A binder at this site on a type II toxin-antitoxin HicA family toxin from Acidimicrobiales faces mixed chemistry: a helix bearing arginine and lysine, a loop with exposed backbone, and strands presenting methionine, valine and glutamate. The binder here is a nanobody, numbered sequentially along its chain. All structures and outcomes are computed, and none has been measured in the laboratory.

Target: MSRRIPPATRRDLIKFLSARGWAGPMSGGNHEYMVKGTHRQVIPSDSEIAGPFLLRLLKQAGYTRDDWLNR

Starting nanobody: EVQLVESGGGLVQPGGSLRLSCAASGYISSFITVGWYRQAPGKGREFVAAITSLGNIAYADSVKGRFTISRDNSKNTVYLQMNSLRAEDTAVYYCAARKDYDSRALYWGQGTQVTVSS

In silico complex, binder last:
Amino acid sequence: MSRRIPPATRRDLIKFLSARGWAGPMSGGNHEYMVKGTHRQVIPSDSEIAGPFLLRLLKQAGYTRDDWLNR
Amino acid sequence: EVQLVESGGGLVQPGGSLRLSCAASGYISSFITVGWYRQAPGKGREFVAAITSLGNIAYADSVKGRFTISRDNSKNTVYLQMNSLRAEDTAVYYCAARKDYDSRALYWGQGTQVTVSS
């Protein structure tokens, strides 16, 4: 059941969220973030995001491993 | 060089309306996000509203239901319609744009003053 999420780019994450109704990235002082309704998702500064960290970010934004893998 | 020029600021009574414009010297449609930020005296710059190239829109909680962001690509302009203005909306309003997904840099306008006072 548990399929590996390979590393992805910051660009890939932003594109994923943008296609799903998130607005941004916006600058919030020290951090960039995206917004959908009342939800905010911090966008990492590093251009590459390790798979485990990416999965955590996706879950925080309300998405599953399968949502990412089937994008 | 891309330049953003805000206009439409001014003095208005509480409950009044203003429409801000952000005109770009380059193609506004080439930016992935265009937004409005504001800065009141003695405060930090805060997010107000944004619209993306895909048409996704976000608002700060303090302006939801009162402000409307829109984009007219044929006029190379992003608008902020501000209704039901309150004293706390008094600030310099800045247009800001992000060129592409990878860019950390924002292009900023010069700002336009909005003053809500009786």
């Amino acid at each position: 059941m548990s399929r590996r999420i390979p590393p992805a780019t910051r660009r890939d994450l932003i594109k994923f969220l943008s296609a799903r109704g998130w607005a941004g990235p916006m600058s919030g002082g020290n951090h960039e973030y995206m917004v959908k309704g009342t939800h905010r998702q911090v966008i990492p500064s590093d251009s590459e995001i390790a798979g485990p960290f990416l999965l955590r970010l996706l879950k925080q934004a309300g998405y599953t491993r399968d949502d990412w893998l089937n994008r | 060089e891309v330049q953003l020029v805000e206009s439409g600021g001014g003095l208005v009574q509480p409950g009044g309306s203003l429409r801000l414009s952000c005109a770009a010297s380059g193609y506004i449609s080439s930016f992935i996000t265009v937004g409005w930020y504001r800065q009141a005296p003695g405060k930090g710059r805060e997010f107000v509203a944004a619209i993306t190239s895909l048409g996704n829109i976000a608002y700060a909680d303090s302006v939801k239901g009162r402000f409307t962001i829109s984009r007219d690509n044929s006029k190379n302009t992003v608008y902020l319609q501000m209704n039901s203005l309150r004293a706390e909306d008094t600030a310099v309003y800045y247009c800001a744009a992000r060129k592409d997904y990878d860019s950390r840099a924002l292009y900023w306008g010069q700002g336009t003053q909005v003053t809500v006072s009786s």

The first mutant carries T33N, D102G and A105S, and its computed binding is tighter than the starting design's. In CDR1, N33 still rests on target G24, but its backbone hydrogen-bond partner shifts from G24 to P25. In CDR3, position 102 gives up packing and a salt bridge with target R11 for a backbone hydrogen bond to R10, while 105 has no lasting contact either way. Framework Y37 gains packing on target S27. No substitution can be credited alone, and all three enter the running best.

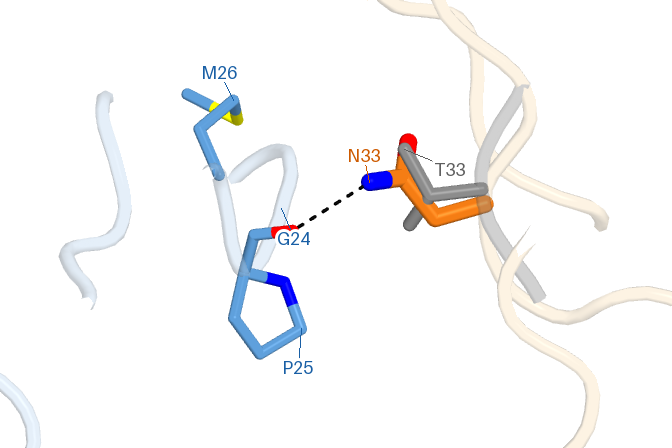
T33N near target G24, P25 and M26, with the old side chain gray, the new one orange and target residues blue. The close-ups each come from a single predicted structure, whose polar contacts are dashed; some don't hold up in repeat predictions, and the text doesn't count them.

S103D with L106D is predicted to strengthen binding greatly. These CDR3 positions only graze target R10 and S27, respectively, before and after. Elsewhere, binder D100 gains a salt bridge to target R11, Y101 reaches target S18, and N33 adds a hydrogen bond to the target's G24 backbone, although Y37 loses its new packing. The added negative charge may suit the basic helix or reposition CDR3. Both aspartates are carried forward.

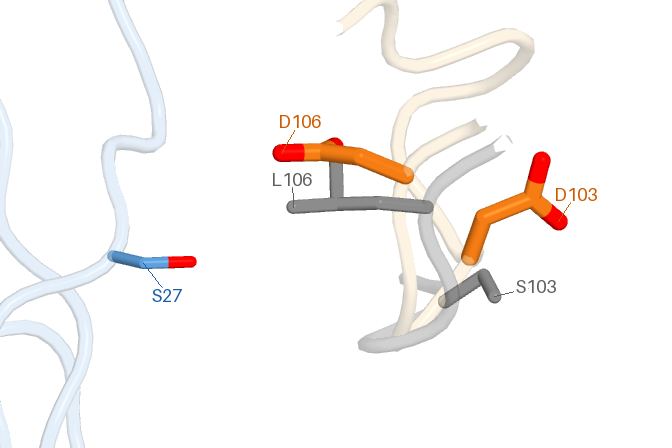
S103D and L106D with target S27.

With N33F and R98F, modelled binding is far down against the running best. No reliable pose emerges, so only the old contacts can guide interpretation. Phenylalanine can reproduce neither N33's side-chain hydrogen bonding to the target loop nor the salt bridge from CDR3's R98 to target E32.

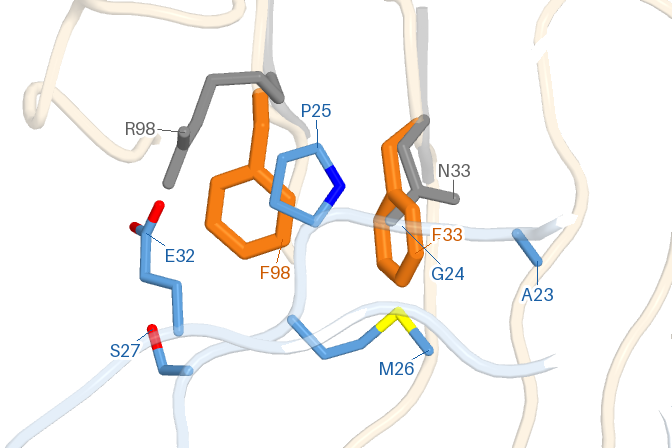
N33F and R98F overlaid on the earlier pose, near target G24, P25 and E32.

The Y101W, D106T mutant, built from the running best, is predicted to be much the weaker binder. Its placement is uncertain. Y101 lies along the target helix against R11, I14, K15 and S18, where a larger indole may fit poorly. D106T also removes a negative charge.

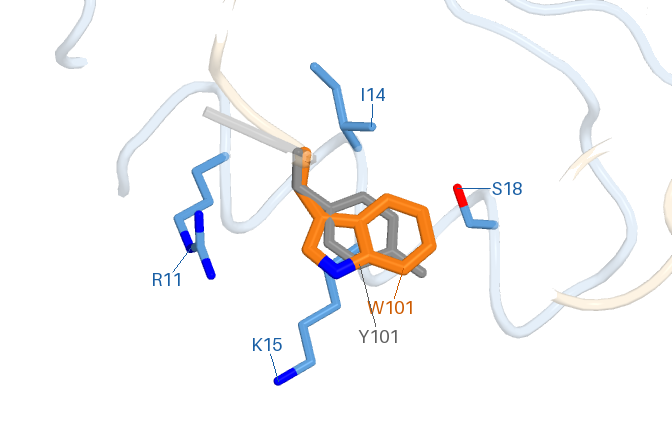
Y101W beside target R11, I14, K15 and S18.

Computed binding for A50F with R104D is weaker. In CDR2, F50 packs on target M26 as alanine does, and Y37 regains packing on target S27. R104 rests against target R10 and hydrogen-bonds to the S45 backbone and to S47, whereas D104 merely brushes R10 and E32. Aspartate removes a like-charge pairing but seems too short to keep those bonds.

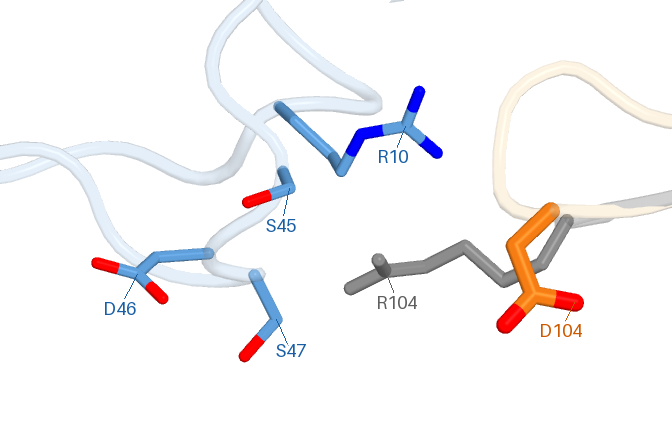
R104D near target R10, S45, D46 and S47.

The expected effect of R98P with G102W is to weaken binding severely. The complex is not modelled with confidence. Proline forfeits the salt bridge to target E32 and restricts the CDR3 backbone, while tryptophan adds bulk where glycine only skims target R11.

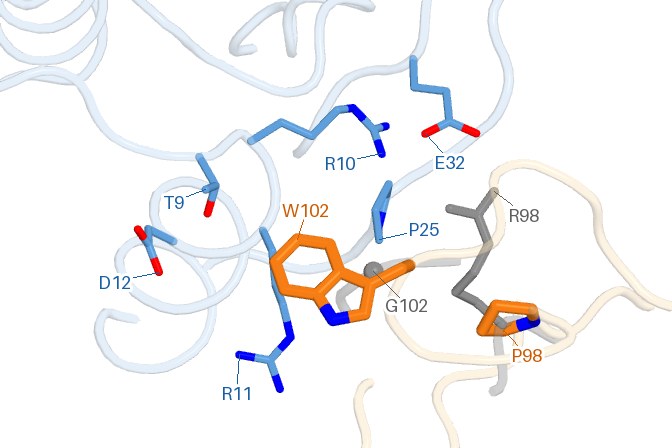
R98P and G102W overlaid on the earlier pose, near target R10, R11, P25 and E32.

N33K, N56Q and G102N put predicted binding well below the running best. No dependable pose results. In CDR2, N56 hydrogen-bonds to the target backbone at S18 and W22 and nestles against G21, W22 and A23. Glutamine keeps the amide but may overshoot those partners. Lysine at 33 brings positive charge toward an already basic target, and asparagine at 102 is less flexible than glycine.

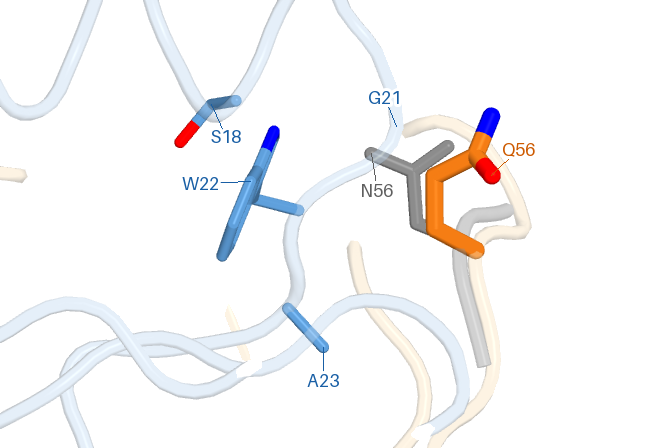
N56Q beside target S18, G21, W22 and A23.

The mutant combining T52S, L54T and G102A is modelled as a far weaker binder. In CDR2, S52 loses threonine's packing on target A23, and T54 exchanges leucine's packing on target S18 for a hydrogen bond to its backbone. A102, like glycine, hardly meets target R11. The new bond apparently cannot replace the lost nonpolar contact, though altered CDR3 flexibility may contribute.

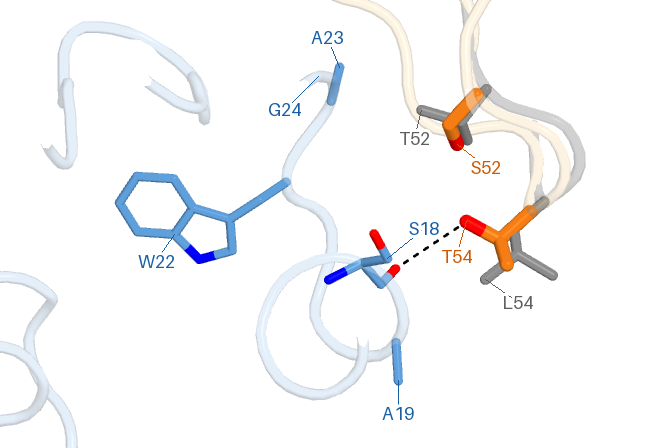
L54T and T52S near target S18, W22 and A23.

For R98V with R104F, the computation gives much weaker binding. The pose is unresolved. Both arginines sit near the like-charged target R10, but their nonpolar replacements cannot supply side-chain bonds to target E32, S45 or S47, which probably outweighs any relief from repulsion.

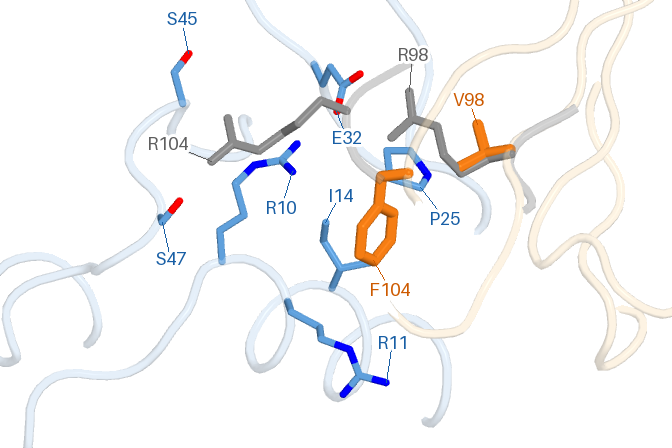
R104F and R98V overlaid on the earlier pose, near target R10, E32, S45 and S47.

R98Y with D106Y weakens predicted binding sharply. Y98 packs on target P25 and E32, replacing the E32 salt bridge with a hydrogen bond. Y106 packs on target M26 and S27 and bonds to the P25 and S27 backbone, and Y37 also packs on S27. However, Y101 loses target S18 and R104 loses target S47. The rings may win local contacts by displacing the rest of CDR3.

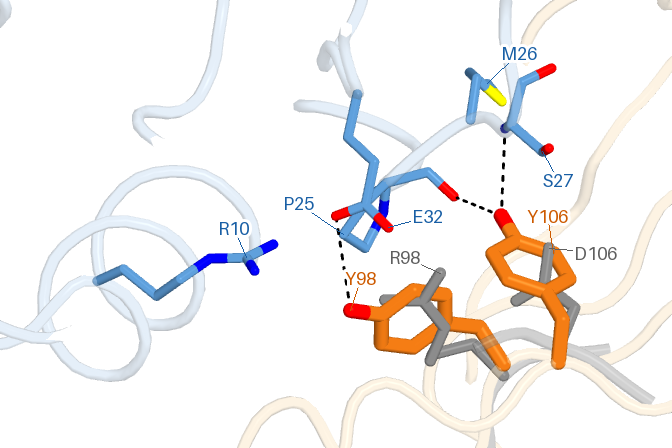
R98Y and D106Y near target P25, M26, S27 and E32.

With N33D and D106F, expected binding is far down on the running best. No convincing placement is found. Aspartate matches asparagine in size but cannot donate hydrogen bonds to backbone carbonyls such as those of target G24 and P25. F106 replaces a peripheral charge with a hydrophobic ring.

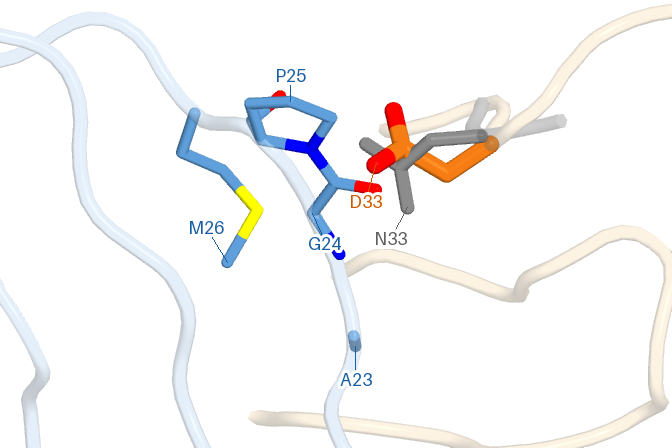
N33D overlaid on the earlier pose, near target G24 and P25.

Derived from the running best, the A58S, Y101W, D103M mutant is much weaker in its predicted binding. Its pose is unreliable. Serine puts a hydroxyl where CDR2's A58 packs on target V35, and methionine removes an acid near target R10. Tryptophan at 101 again accompanies a large loss, but again alongside the removal of an aspartate, so the causes cannot be separated.

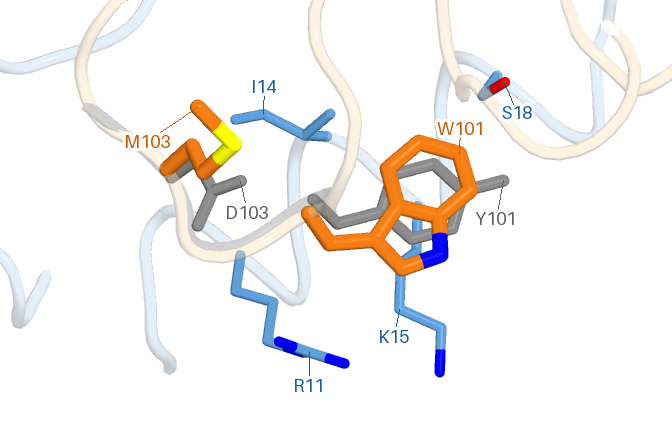
Y101W and D103M with target R11, I14, K15 and S18.

Computed binding for N33Y with R104K is far weaker. Y33 packs on target G24 and P25 but keeps only the P25 hydrogen bond. K104 retains the contacts with target R10 and S45 but not S47, and binder A50 leaves target M26. Charge alone may not replace arginine's branched donor group, although these modest contact changes do not fully explain so large a drop.

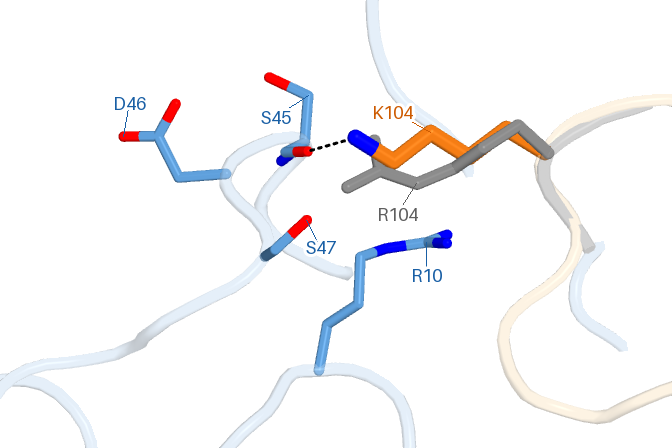
R104K near target R10, S45 and S47.

N56L together with R98Y is expected to weaken binding greatly. The prediction settles on no trustworthy pose. Leucine resembles asparagine in shape but lacks an amide for the target backbone at S18 and W22, and tyrosine again removes the charge facing target E32.

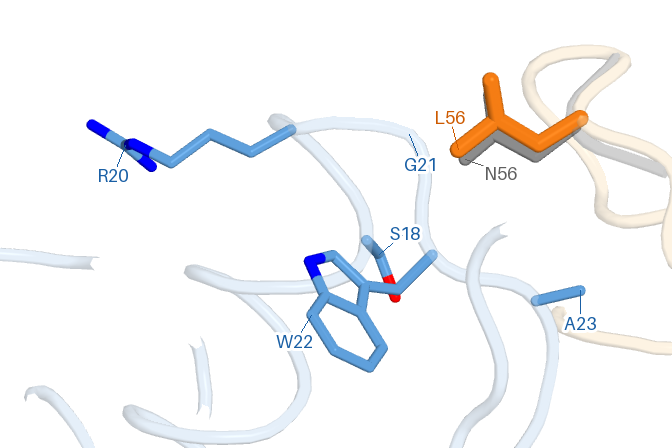
N56L overlaid on the earlier pose, near target S18, G21, W22 and A23.

L54S and D100L bring modelled binding far below the running best. The binding geometry is uncertain. Serine offers little of leucine's surface for packing on target S18, and leucine at 100 cannot form the salt bridge to target R11.

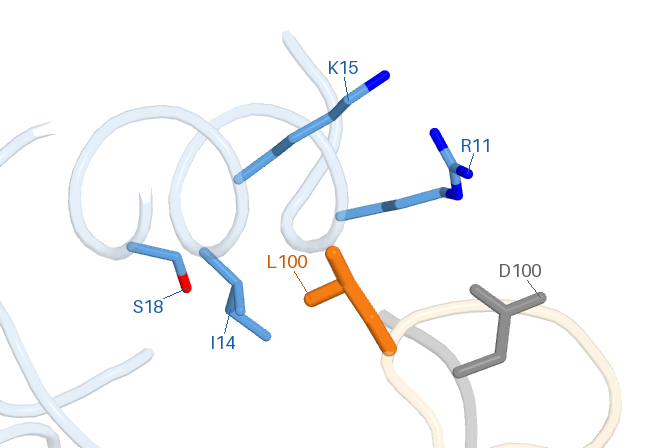
D100L overlaid on the earlier pose, near target R11, I14 and K15.

The R98Q, R104P mutant is predicted to be a considerably weaker binder than the running best. Q98 packs on target P25 but has no salt bridge to E32, and P104 makes no persistent contact. Binder D106 now lies near target E32, suggesting that acids face each other unfavorably once the arginines are gone.

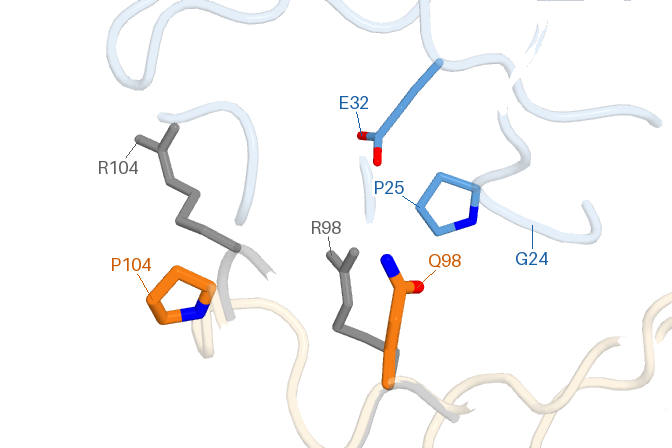
R104P and R98Q near target G24, P25 and E32, with the old binder overlaid on the new pose.

For Y101N, D103H and R104K, computed binding is much weaker. No pose is well supported. Asparagine lacks the ring that spans the target helix, histidine removes negative charge near target R10, and lysine offers fewer hydrogen-bond donors to the loop around target S45.

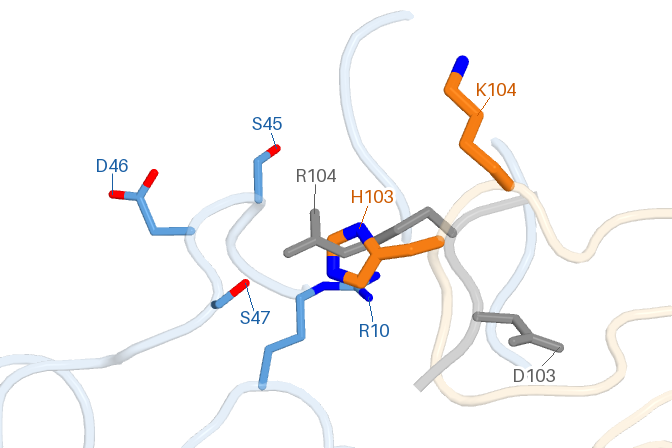
R104K and D103H overlaid on the earlier pose, near target R10, S45 and S47.

The best design overall is the second mutant, carrying T33N, D102G, S103D, A105S and L106D. It has a confidently modelled interface and is predicted to bind far more tightly than the starting nanobody.

Final nanobody: EVQLVESGGGLVQPGGSLRLSCAASGYISSFINVGWYRQAPGKGREFVAAITSLGNIAYADSVKGRFTISRDNSKNTVYLQMNSLRAEDTAVYYCAARKDYGDRSDYWGQGTQVTVSS

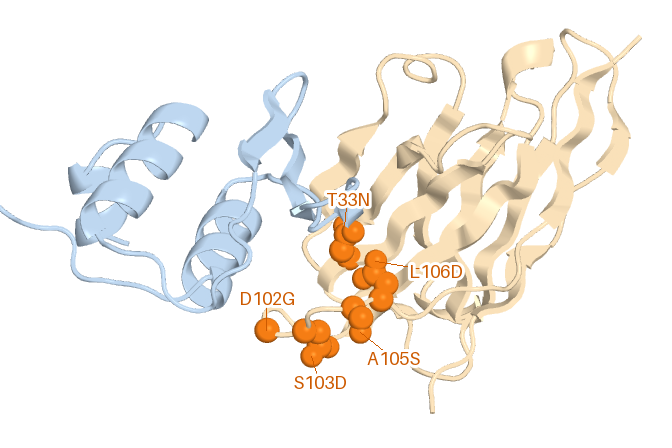
The final complex, with the target pale blue, the binder pale orange and side chains that differ from the start as orange spheres.

Because every mutant combines substitutions, preferences at single positions remain inferences. The predictions favor short amides at binder 33 and 56 to bond with the target backbone at G24 and P25, and at S18 and W22. They favor Y101 along the target helix, D100 paired with target R11, and arginines at 98 and 104 reaching target E32 and the S45 to S47 loop, despite the nearby R10. Flexible G102 and acidic D103 and D106 appear to support this arrangement with little direct contact. Nonpolar packing completes the interface: binder Y37, F47 and A50 on target M26, T52 on A23, L54 on S18, and A58 on V35. The predictions disfavor replacing either arginine, stripping acids from CDR3, trimming the CDR2 packing residues, and introducing bulky rings, even where those rings add contacts.